A leucine near the end of a helix, flanked by a phenylalanine, an arginine and a lysine, marks the site considered here on the SWIRM domain of ADA2, a subunit of the SAGA complex of Saccharomyces cerevisiae. The binder is an antibody Fv. All structures are computer models, and every effect on binding is predicted from them, not measured.

The target sequence is: GGRKKNMTISDIQHAPDYALLSNDEQQLCIQLKILPKPYLVLKEVMFRELLKTGGNLSKSACRELLNIDPIKANRIYDFFQSQNWM

The starting design is: VH: EVQLVQSGAEVKKPGSSVKVSCKASGGSVRSYAISWVRQAPGQGLEWMGGIFPVDGIANYAQKFQGRVTITADESTSTAYMELSSLRSEDTAVYYCARLKLSTLSYASWGQGTLVTVSS VL: NFMLTQPHSVSESPGKTVTISCTRSSGNILRHGGYWYQQRPGSAPTTVIYRGGNRASGVPDRFSGSIDSSSNSASLTISGLKTEDEADYYCQSIDFKQKTSVFGGGTKLTVL

Folding the sequences together gives this model.
């Protein structure tokens, strides 16, 4: 599909690996319109960086690290903090 | 999914060393982060050390610092744990376990290697 | 440098609910804890709960995890106990700065 078409909630809910996400993660993916598998890649990138830095990651560093829409990167950062993962 | 297959049981004398291998199979191994956990008879799990998937450098529990060496061979997808100056208290089952980045949990475990240290 | 303290054993009847605690001696368990493993006799451990109460794949929903920041502890709760749940349960925490892991002493669950 073209980039101009918005991803539906159904597209995300029926995508591979949706059931591997927690309820909160499923909600995040729906809100940000990110498919579960790409989200899991971003999650791995975040945890790898947290291991590398000893648990320190600023919001600005997160935006550079994830290399996605900055608004979505900020939301993922805030989500990690809300989950107490960082 | 990744399987971890460990080398066979060993019987060792006090003062010697043992080197246990852990081969990862069934997938890409580039991000494998292998830790070693032992369990003495009737006792709990004890984390010894591991290589986290950030810099390839092994980190060790304070108790084992100086006696344990953990290495990995990326070309063969095999991790190694060598424990030196063995004592009877080192008799245990030694597990390798893979730290999965998406969960930061030990999602895959080897079958265990019994190391018996007796005189 | 921290310890994770678990009760040595707990027991409860089939169909009932049990909670196993895990208290971190120093540092914030909230940011680094909440991992639980099940080990049956003669077997390697398997993951039950990872970070913040997330169930591992294939784990029944009667298993749940939680963290209590005020007591610096994590809890594993198993409802609707079955005899197959009889096992040793370990909590675990990661030290991101030292890149090390620590396991609790383990809890033997008996289902009477």
């Amino acid at each position: 599909g073209g980039r101009k078409k918005n991803m539906t909630i159904s597209d995300i809910q029926h995508a591979p690996d949706y059931a591997l996400l927690s309820n909160d993660e499923q909600q995040l993916c729906i809100q940000l319109k990110i498919l579960p598998k790409p989200y899991l890649v971003l999650k791995e990138v975040m945890f790898r960086e947290l291991l590398k830095t000893g648990g320190n990651l600023s919001k600005s560093a997160c935006r550079e690290l994830l290399n996605i829409d900055p608004i979505k990167a900020n939301r993922i950062y805030d989500f990690f903090q809300s989950q107490n993962w960082m | 999914e990744v399987q971890l297959v460990q080398s066979g049981a060993e019987v060792k004398k006090p003062g010697s060393s043992v080197k246990v291998s852990c081969k990862a199979s069934g997938g890409s191994v580039r991000s494998y982060a292998i830790s070693w956990v032992r369990q003495a008879p009737g006792q709990g799990l004890e984390w010894m050390g591991g290589i986290f998937p950030v810099d390839g450098i092994a980190n060790y529990a304070q108790k084992f610092q100086g006696r344990v060496t953990i290495t990995a061979d990326e070309s063969t997808s095999t991790a190694y744990m060598e424990l030196s100056s063995l004592r009877s208290e080192d008799t245990a089952v030694y597990y390798c376990a893979r730290l999965k980045l998406s969960t930061l949990s030990y999602a895959s475990w080897g079958q265990g290697t019994l190391v018996t240290v007796s005189s | 440098n921290f310890m994770l303290t678990q009760p040595h054993s707990v027991s409860e009847s089939p169909g009932k609910t049990v909670t196993i605690s895990c208290t971190r001696s120093s540092g914030n368990i909230l940011r680094h804890g909440g991992y639980w493993y099940q080990q049956r006799p003669g077997s390697a451990p398997t993951t039950v709960i990872y970070r913040g109460g997330n169930r591992a794949s294939g784990v029944p929903d009667r298993f749940s995890g939680s963290i209590d920041s005020s007591s610096n502890s994590a809890s594993l709760t198993i409802s609707g106990l079955k005899t197959e749940d009889e096992a040793d349960y370990y909590c675990q925490s990661i030290d991101f700065k030292q890149k090390t892991s620590v396991f609790g002493g383990g809890t033997k669950l008996t289902v009477l």

Numbering is sequential along each chain and follows no antibody scheme. Binder residues carry the prefix VH or VL, and unprefixed residues belong to the target.

At the start, that leucine, Leu51, is surrounded by VH Phe52, VH Pro53, VH Val54, VH Leu104 and VL Phe96. Along the same helix, VH Leu101 lies against Glu44 and Arg48, while VL reaches the terminal residues Asn84, Trp85 and Met86. Each variant is made from, and compared with, the best design so far, called the reference.

For the variant combining VH Ser31 to Gly, VH Ala58 to Thr, VL Arg31 to Lys and VL Phe96 to Tyr, predicted binding improves greatly. VL Tyr96 keeps the phenylalanine's contacts with Leu51 and Gly54, adds Leu50 and Gly55, and hydrogen-bonds to the Trp85 backbone, presumably through its hydroxyl. Elsewhere, VH Phe52 gains Arg48 and Lys52 and VH Asp55 forms a salt bridge with Lys52, while VH Pro53 and VH Val54 lose contacts. No single substitution can take the credit, and all four pass into the new reference.

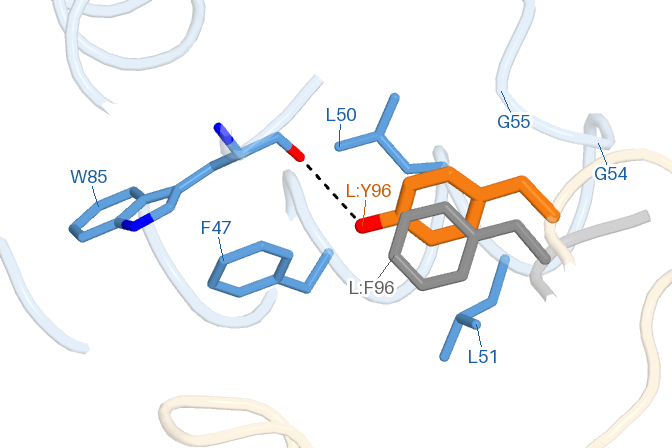
VL Phe96 to Tyr beside Leu50, Leu51, Gly54 and Trp85, with the old side chain gray, the new one orange and target residues blue. Each close-up shows one of several predicted models, with close polar atoms joined by dashes; the text counts only contacts that most of the models share.

When VH Ser105 to Gln, VL Leu30 to Arg and VL Gly53 to Asn are set against the reference, the predicted advantage goes to the reference. VL Arg30 meets Asn84 as the leucine does, and the other two positions make no lasting contact. VH Val54 loses Arg48 while VH Arg30 comes close to it, so repulsion between like charges may contribute.

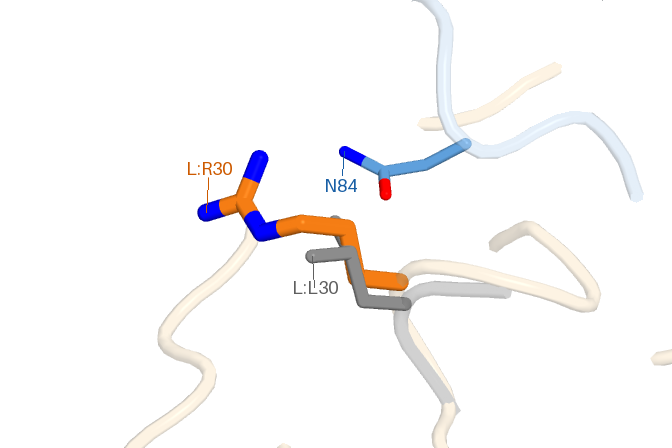
VL Leu30 to Arg beside Asn84.

Together, VH Arg30 to Ile, VH Ser102 to Val and VL Lys97 to Ser are expected to weaken binding severely. In the reference, VH Arg30 and VH Ser102 make backbone hydrogen bonds to Arg48 and Lys43, respectively. A branched valine might distort its loop, but the variant cannot be placed reliably on the target, so the cause stays open.

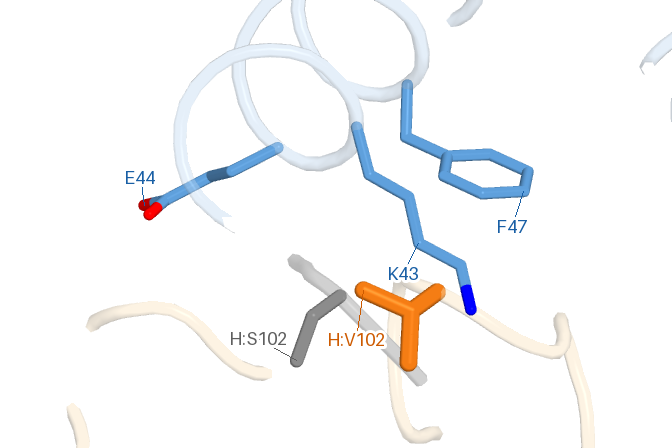
VH Ser102 to Val with Lys43, Glu44 and Phe47.

The computed effect of VH Gly31 to Ser, VL Leu30 to Gly and VL Lys31 to Tyr is to weaken binding. VH Ser31 gains a hydrogen bond to Glu44, and VL Tyr31 extends from Met86 across Asn84 and Trp85. However, VL Gly30 only grazes Asn84, and Trp85 loses both its contact with VL Arg51 and its hydrogen bond with VL Tyr96. The new contacts apparently fail to repay those displaced.

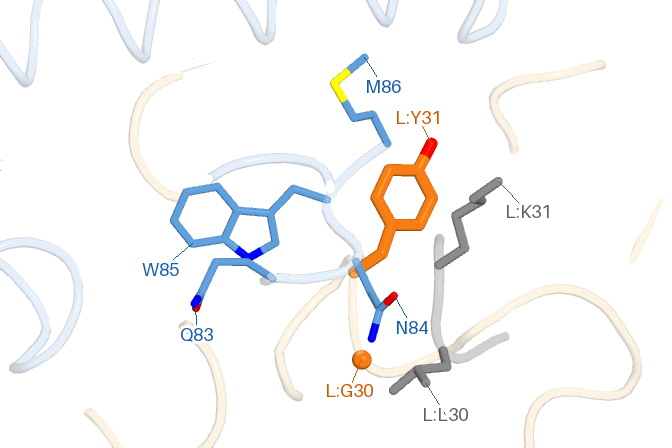
VL Lys31 to Tyr and VL Leu30 to Gly with Gln83, Asn84, Trp85 and Met86.

With VH Arg30 to Val, VH Asp55 to Tyr, VH Leu101 to Val and VL Arg51 to Asn, modelled binding deteriorates sharply. No dependable arrangement of the complex emerges. Tyrosine cannot keep the salt bridge to Lys52, and the shorter valine and asparagine may fall short of Arg48 and Trp85, respectively.

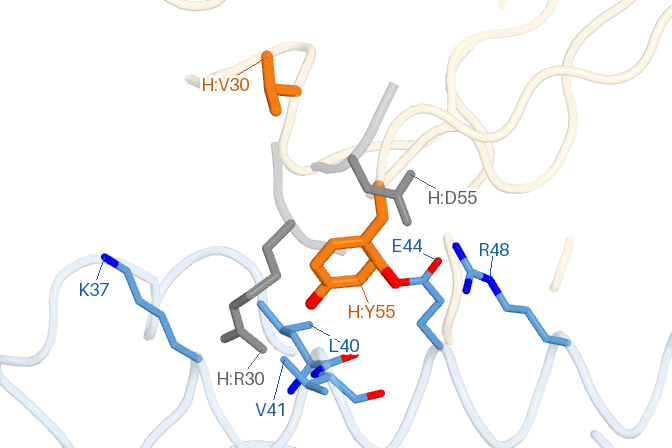
VH Asp55 to Tyr and VH Arg30 to Val near Val41, Glu44 and Arg48, with the old binder laid onto the new pose.

Comparing VH Ser28 to Thr, VH Gly31 to Ser, VL Tyr96 to Leu and VL Gln98 to Leu with the reference gives the reference a large predicted advantage. Of the replaced residues, only VL Tyr96 has substantial contacts, around Leu51 and with Trp85. The variant's placement is too uncertain to show whether losing that ring is responsible.

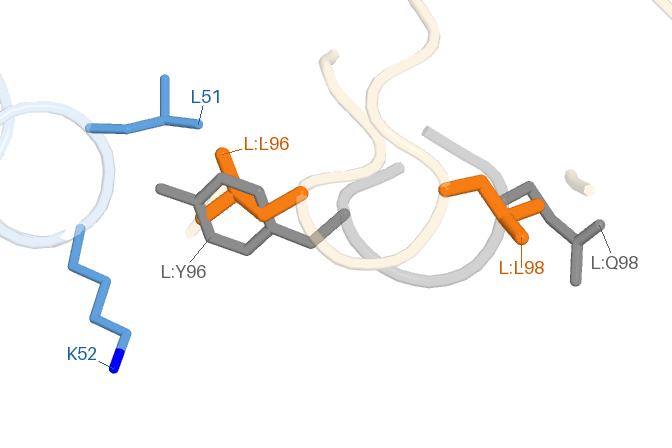
VL Tyr96 to Leu and VL Gln98 to Leu near Leu51 and Lys52, with the old binder superposed on the new pose.

VL Lys99 to Tyr is expected to leave binding about as it is. The lysine contacts Lys52 and Gly54 and hydrogen-bonds to the Lys52 backbone, whereas the tyrosine only brushes Leu51 and Lys52. New hydrogen bonds from VL Arg51 to Asn84 and from VL Lys97 to Gly54 may compensate. The reference keeps its lysine.

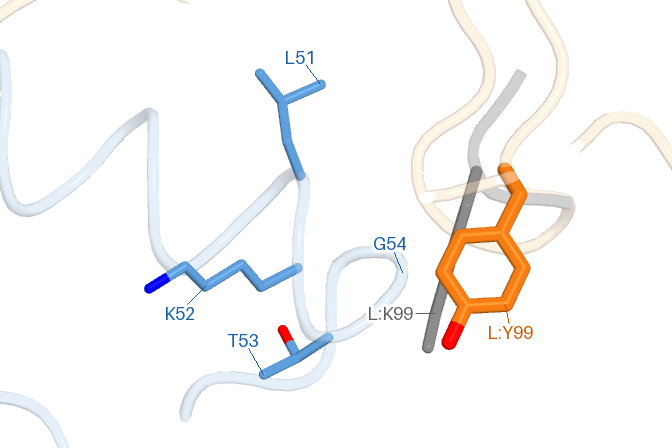
VL Lys99 to Tyr with Leu51, Lys52, Thr53 and Gly54.

What VH Asp55 to Tyr, VH Leu101 to Glu, VH Leu104 to Trp and VL Lys97 to His do to predicted binding is weaken it greatly. The set removes the Lys52 salt bridge, puts an acid where leucine meets Glu44, and adds bulk at the Phe47 contact. Each could be costly, but no trustworthy model of the complex distinguishes them.

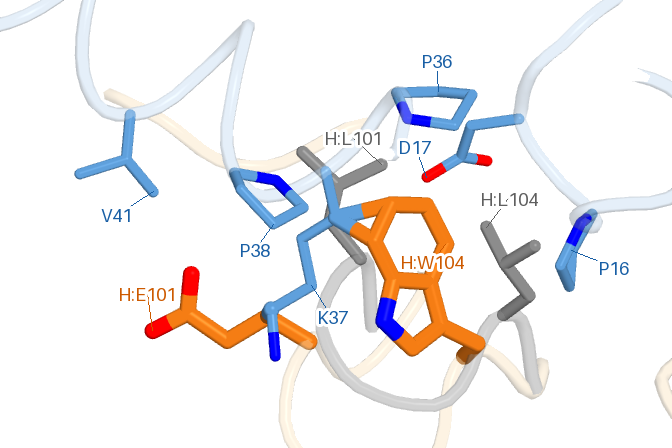
VH Leu104 to Trp and VH Leu101 to Glu near Pro16, Asp17, Lys37 and Val41, with the old binder laid onto the new pose.

For VH Phe52 to Asp, VL Leu30 to Ser, VL Lys31 to Tyr and VL Lys99 to Tyr, computed binding deteriorates steeply, and the Fv finds no well-defined position. The VH Phe52 ring covers Arg48, Leu51 and Lys52 in the reference. Aspartate might seem suited to two basic neighbours, but it cannot replace a broad nonpolar surface, which may explain part of the loss.

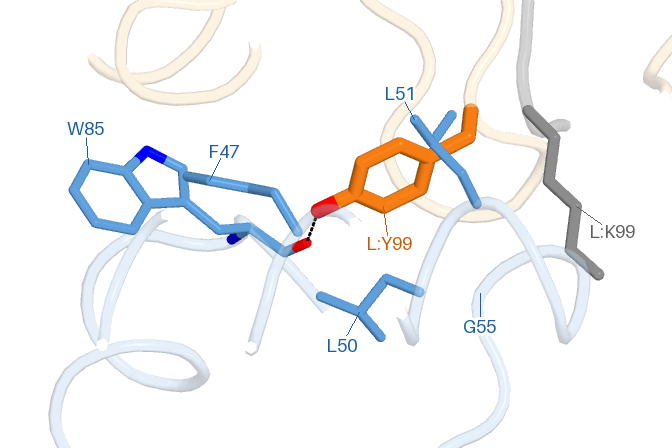
VL Lys99 to Tyr near Phe47, Leu50, Leu51 and Trp85, with the old binder superposed on the new pose.

Between VH Ile57 to Thr and the reference, the predicted advantage lies with the variant. Both side chains rest against Lys52, so the contacts do not explain the gain, although a smaller, more polar residue may sit more comfortably beside a charged one. This variant becomes the reference.

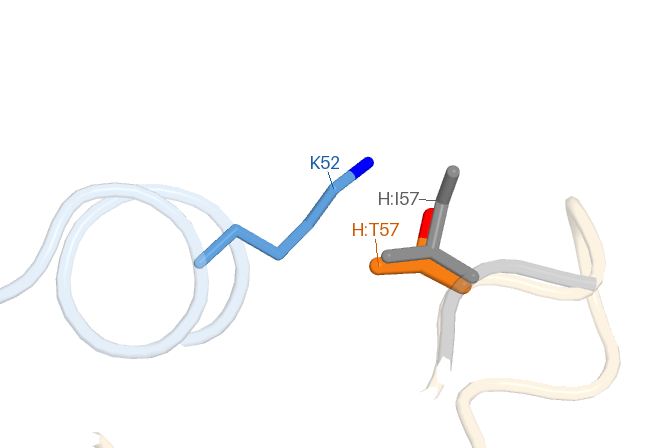
VH Ile57 to Thr beside Lys52.

VH Ser105 to Gln, VL Leu30 to Arg and VL Ser101 to His are expected to improve binding slightly. The contacts offer no reason: VL Arg30 keeps Asn84, the other two stay off the target, and VL Tyr96 loses its hydrogen bond to Trp85. All three are carried forward. The earlier setback with the first two may therefore reflect VL Gly53 to Asn, though the background also differs.

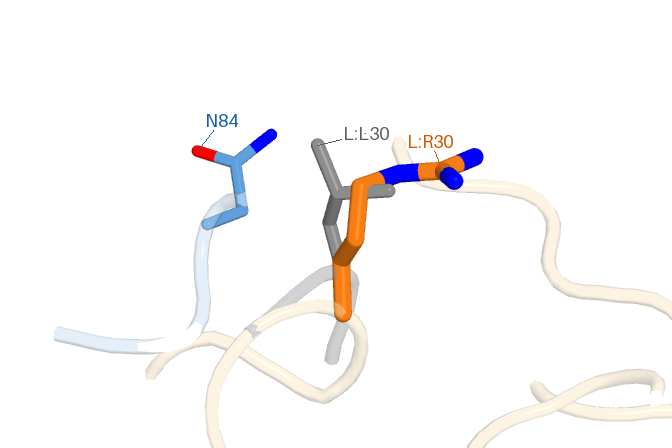
VL Leu30 to Arg next to Asn84.

The modelled effect of VH Val54 to Ile, VL Arg30 to Ile and VL Tyr96 to Leu is to leave binding much the same, and the reference stands. VL Leu96 still reaches Leu50, Leu51 and Gly55, suggesting that an aromatic ring is dispensable here. VL Ile30 retains Asn84, and fresh VL contacts with Trp85 and Met86 may offset the lighter touch of VH Ile54 on Arg48.

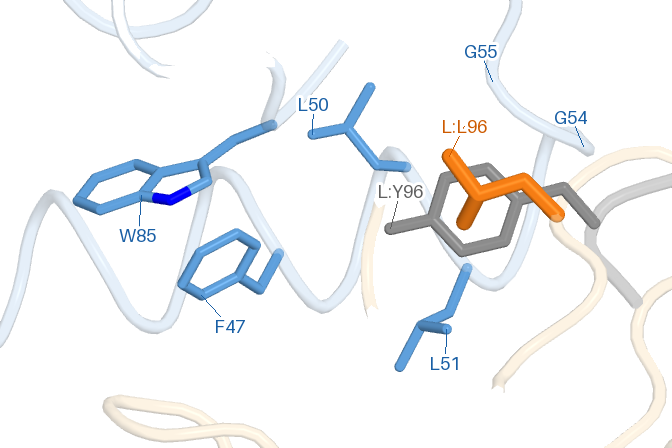
VL Tyr96 to Leu among Phe47, Leu50, Leu51, Gly55 and Trp85.

With VH Val29 to Phe, VH Gly31 to Ser, VL Arg30 to Gly and VL Tyr96 to Phe, binding is predicted to persist essentially unchanged. VL Phe96 covers the same residues as the tyrosine, so the hydroxyl seems to matter little in this background. VL Gly30 nearly lets go of Asn84, while VL His32 picks up Trp85. None of the substitutions is kept.

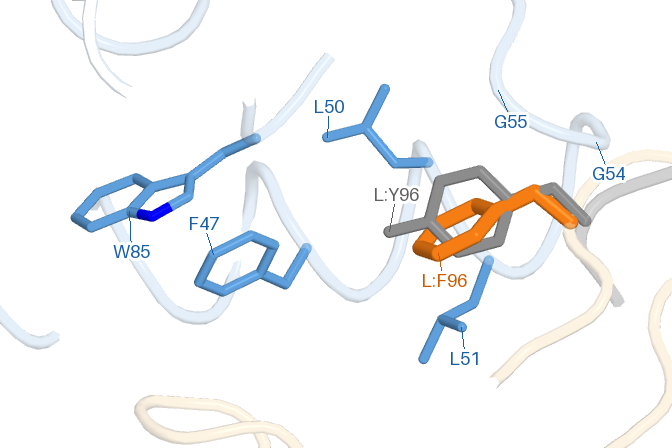
VL Tyr96 to Phe among Leu50, Leu51, Gly54, Gly55 and Trp85.

VL Ile94 to Leu against the reference is a predicted tie. Both isomers contact Leu51, as suits their similar size and hydrophobicity. VL Tyr96 regains its hydrogen bond to Trp85 while VL Lys99 loses its own to Lys52, and the isoleucine stays.

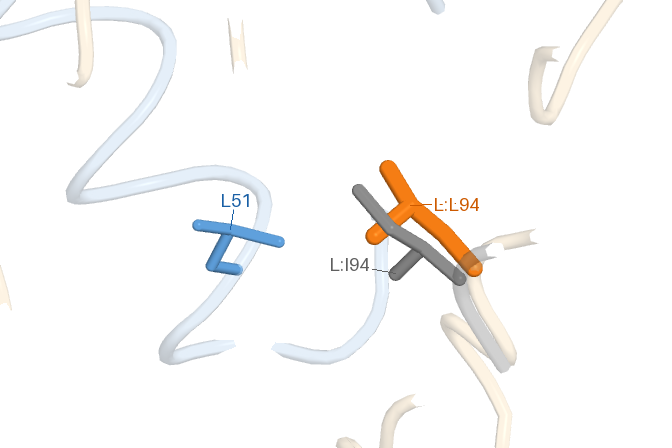
VL Ile94 to Leu beside Leu51.

VH Asp55 to Trp, VH Leu101 to Ser and VL Arg51 to Ile are expected to weaken binding drastically. The charge that pairs with Lys52 disappears, as do the leucine spanning Glu44 and Arg48 and the arginine lying on Trp85. Without a credible bound structure, these losses cannot be weighed separately.

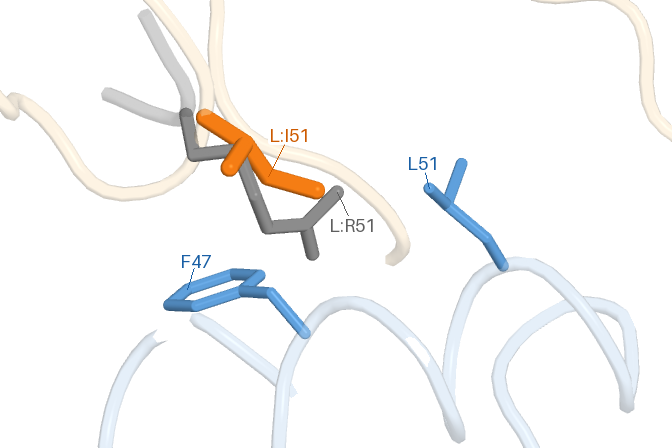
VL Arg51 to Ile near Phe47 and Leu51, with the old binder laid onto the new pose.

What VH Val54 to Asp, VH Thr57 to Asp, VH Leu101 to Asn and VL Ile94 to Phe do to computed binding is weaken it severely, leaving the geometry unresolved. Acids at the positions facing Arg48 and Lys52 do not rescue this combination. Burying polar groups in place of nonpolar ones may be expensive, and phenylalanine may crowd Leu51.

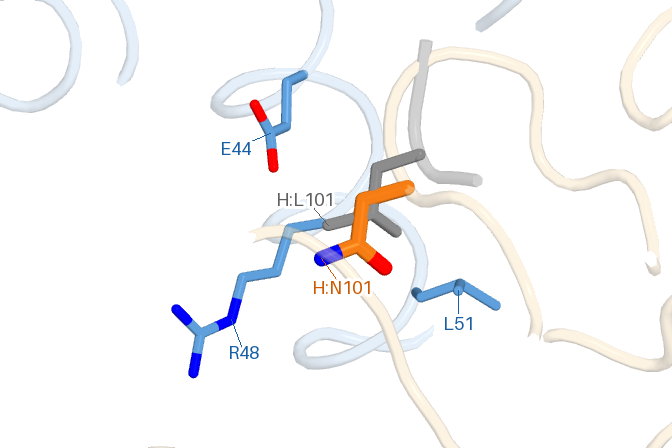
VH Leu101 to Asn with Glu44, Arg48 and Leu51.

For VH Phe52 to Val, VH Leu101 to Tyr, VH Ser102 to Gln and VL Arg30 to Tyr, predicted binding deteriorates greatly. VH Tyr101 adds Leu51, and VH Gln102 trades the Lys43 hydrogen bond for one to the Leu40 backbone. Meanwhile VH Val52 keeps only Arg48, and VH Val54 and VH Thr57 lose their partners. Larger residues in one loop seem unable to make up for a loosened grip in its neighbour.

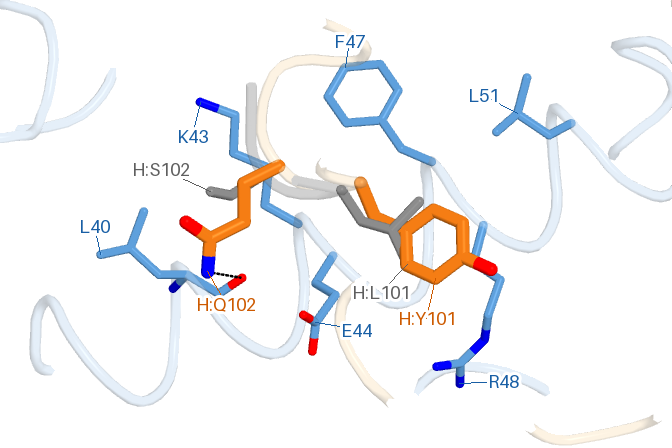
VH Leu101 to Tyr and VH Ser102 to Gln with Leu40, Lys43, Glu44, Arg48 and Leu51.

VH Thr57 to Trp and the reference come out about level in modelled binding, so threonine remains. Tryptophan also lies against Lys52. Since this large residue matches threonine, small size is unlikely to explain threonine's advantage over isoleucine. The polar group that both possess is a possible reason, but the contacts do not show it.

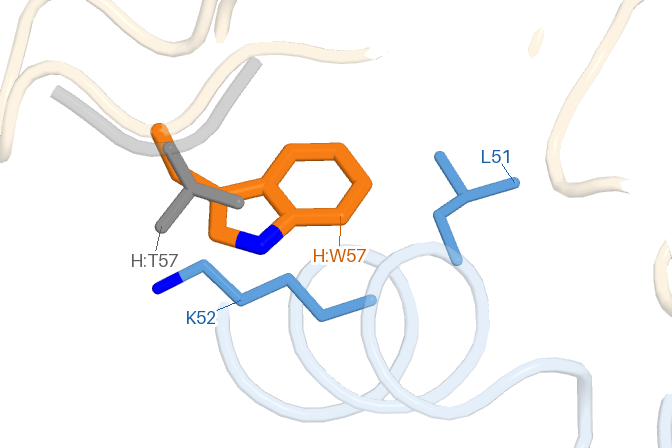
VH Thr57 to Trp with Leu51 and Lys52.

VH Val29 to Ser, VH Gly31 to Ser, VL Ile94 to Leu and VL His101 to Tyr are expected to leave binding roughly as it is. VL Tyr101 takes up contact with Leu51 as VL Leu94 gives it up, and VH Ser31 hydrogen-bonds to Glu44. VL His32 gains Asn84 and Trp85, while VL Arg30 and VL Lys99 shed contacts. The exchanges appear to cancel, and the reference is retained.

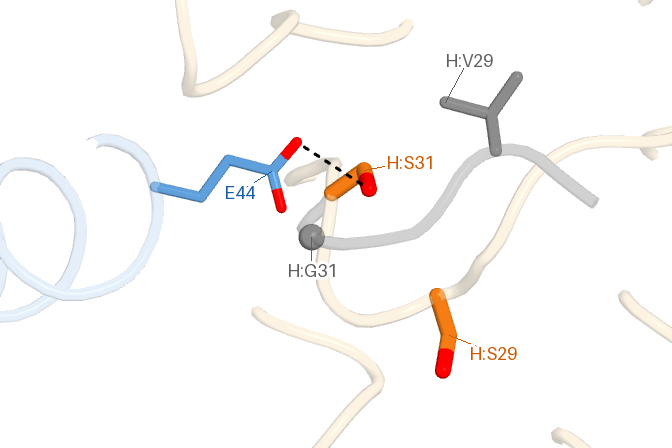
VH Gly31 to Ser and VH Val29 to Ser with Glu44.

The best design overall is predicted to bind far better than the start, and its interface is modelled with confidence. It carries Gly31, Thr57, Thr58 and Gln105 in VH, and Arg30, Lys31, Tyr96 and His101 in VL.

Its sequence is: VH: EVQLVQSGAEVKKPGSSVKVSCKASGGSVRGYAISWVRQAPGQGLEWMGGIFPVDGTTNYAQKFQGRVTITADESTSTAYMELSSLRSEDTAVYYCARLKLSTLQYASWGQGTLVTVSS VL: NFMLTQPHSVSESPGKTVTISCTRSSGNIRKHGGYWYQQRPGSAPTTVIYRGGNRASGVPDRFSGSIDSSSNSASLTISGLKTEDEADYYCQSIDYKQKTHVFGGGTKLTVL

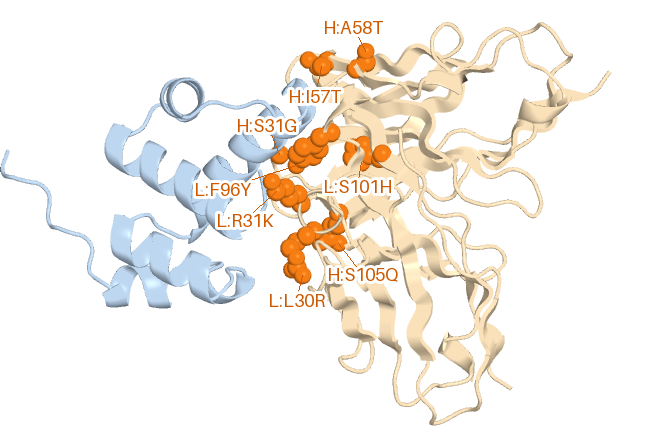
The whole final complex, with the target pale blue, the binder pale orange and side chains that differ from the start as orange spheres.

For this target, the predictions favor nonpolar cover around Leu51 with polar partners at its edge. That means an aromatic ring at VH 52 across Arg48, Leu51 and Lys52, an aliphatic residue at VL 94, and tyrosine at VL 96, where phenylalanine and leucine are tolerated in combinations. Along the helix, they favor VH Leu101 against Glu44 and Arg48, VH Ser102 by Lys43 and VH Leu104 on Phe47. Lys52 is served by aspartate at VH 55 and by threonine or tryptophan at VH 57. At the target's tail, VL Arg51 lies on Trp85, while VL 30 accepts varied side chains beside Asn84.

The predictions disfavor every combination that replaces VH Phe52, VH Asp55, VH Leu101, VH Ser102, VH Leu104 or VL Arg51, although none of these is tested alone. They argue most consistently against disturbing the VH contacts along the helix, even where a replacement offers a complementary charge or a new hydrogen bond.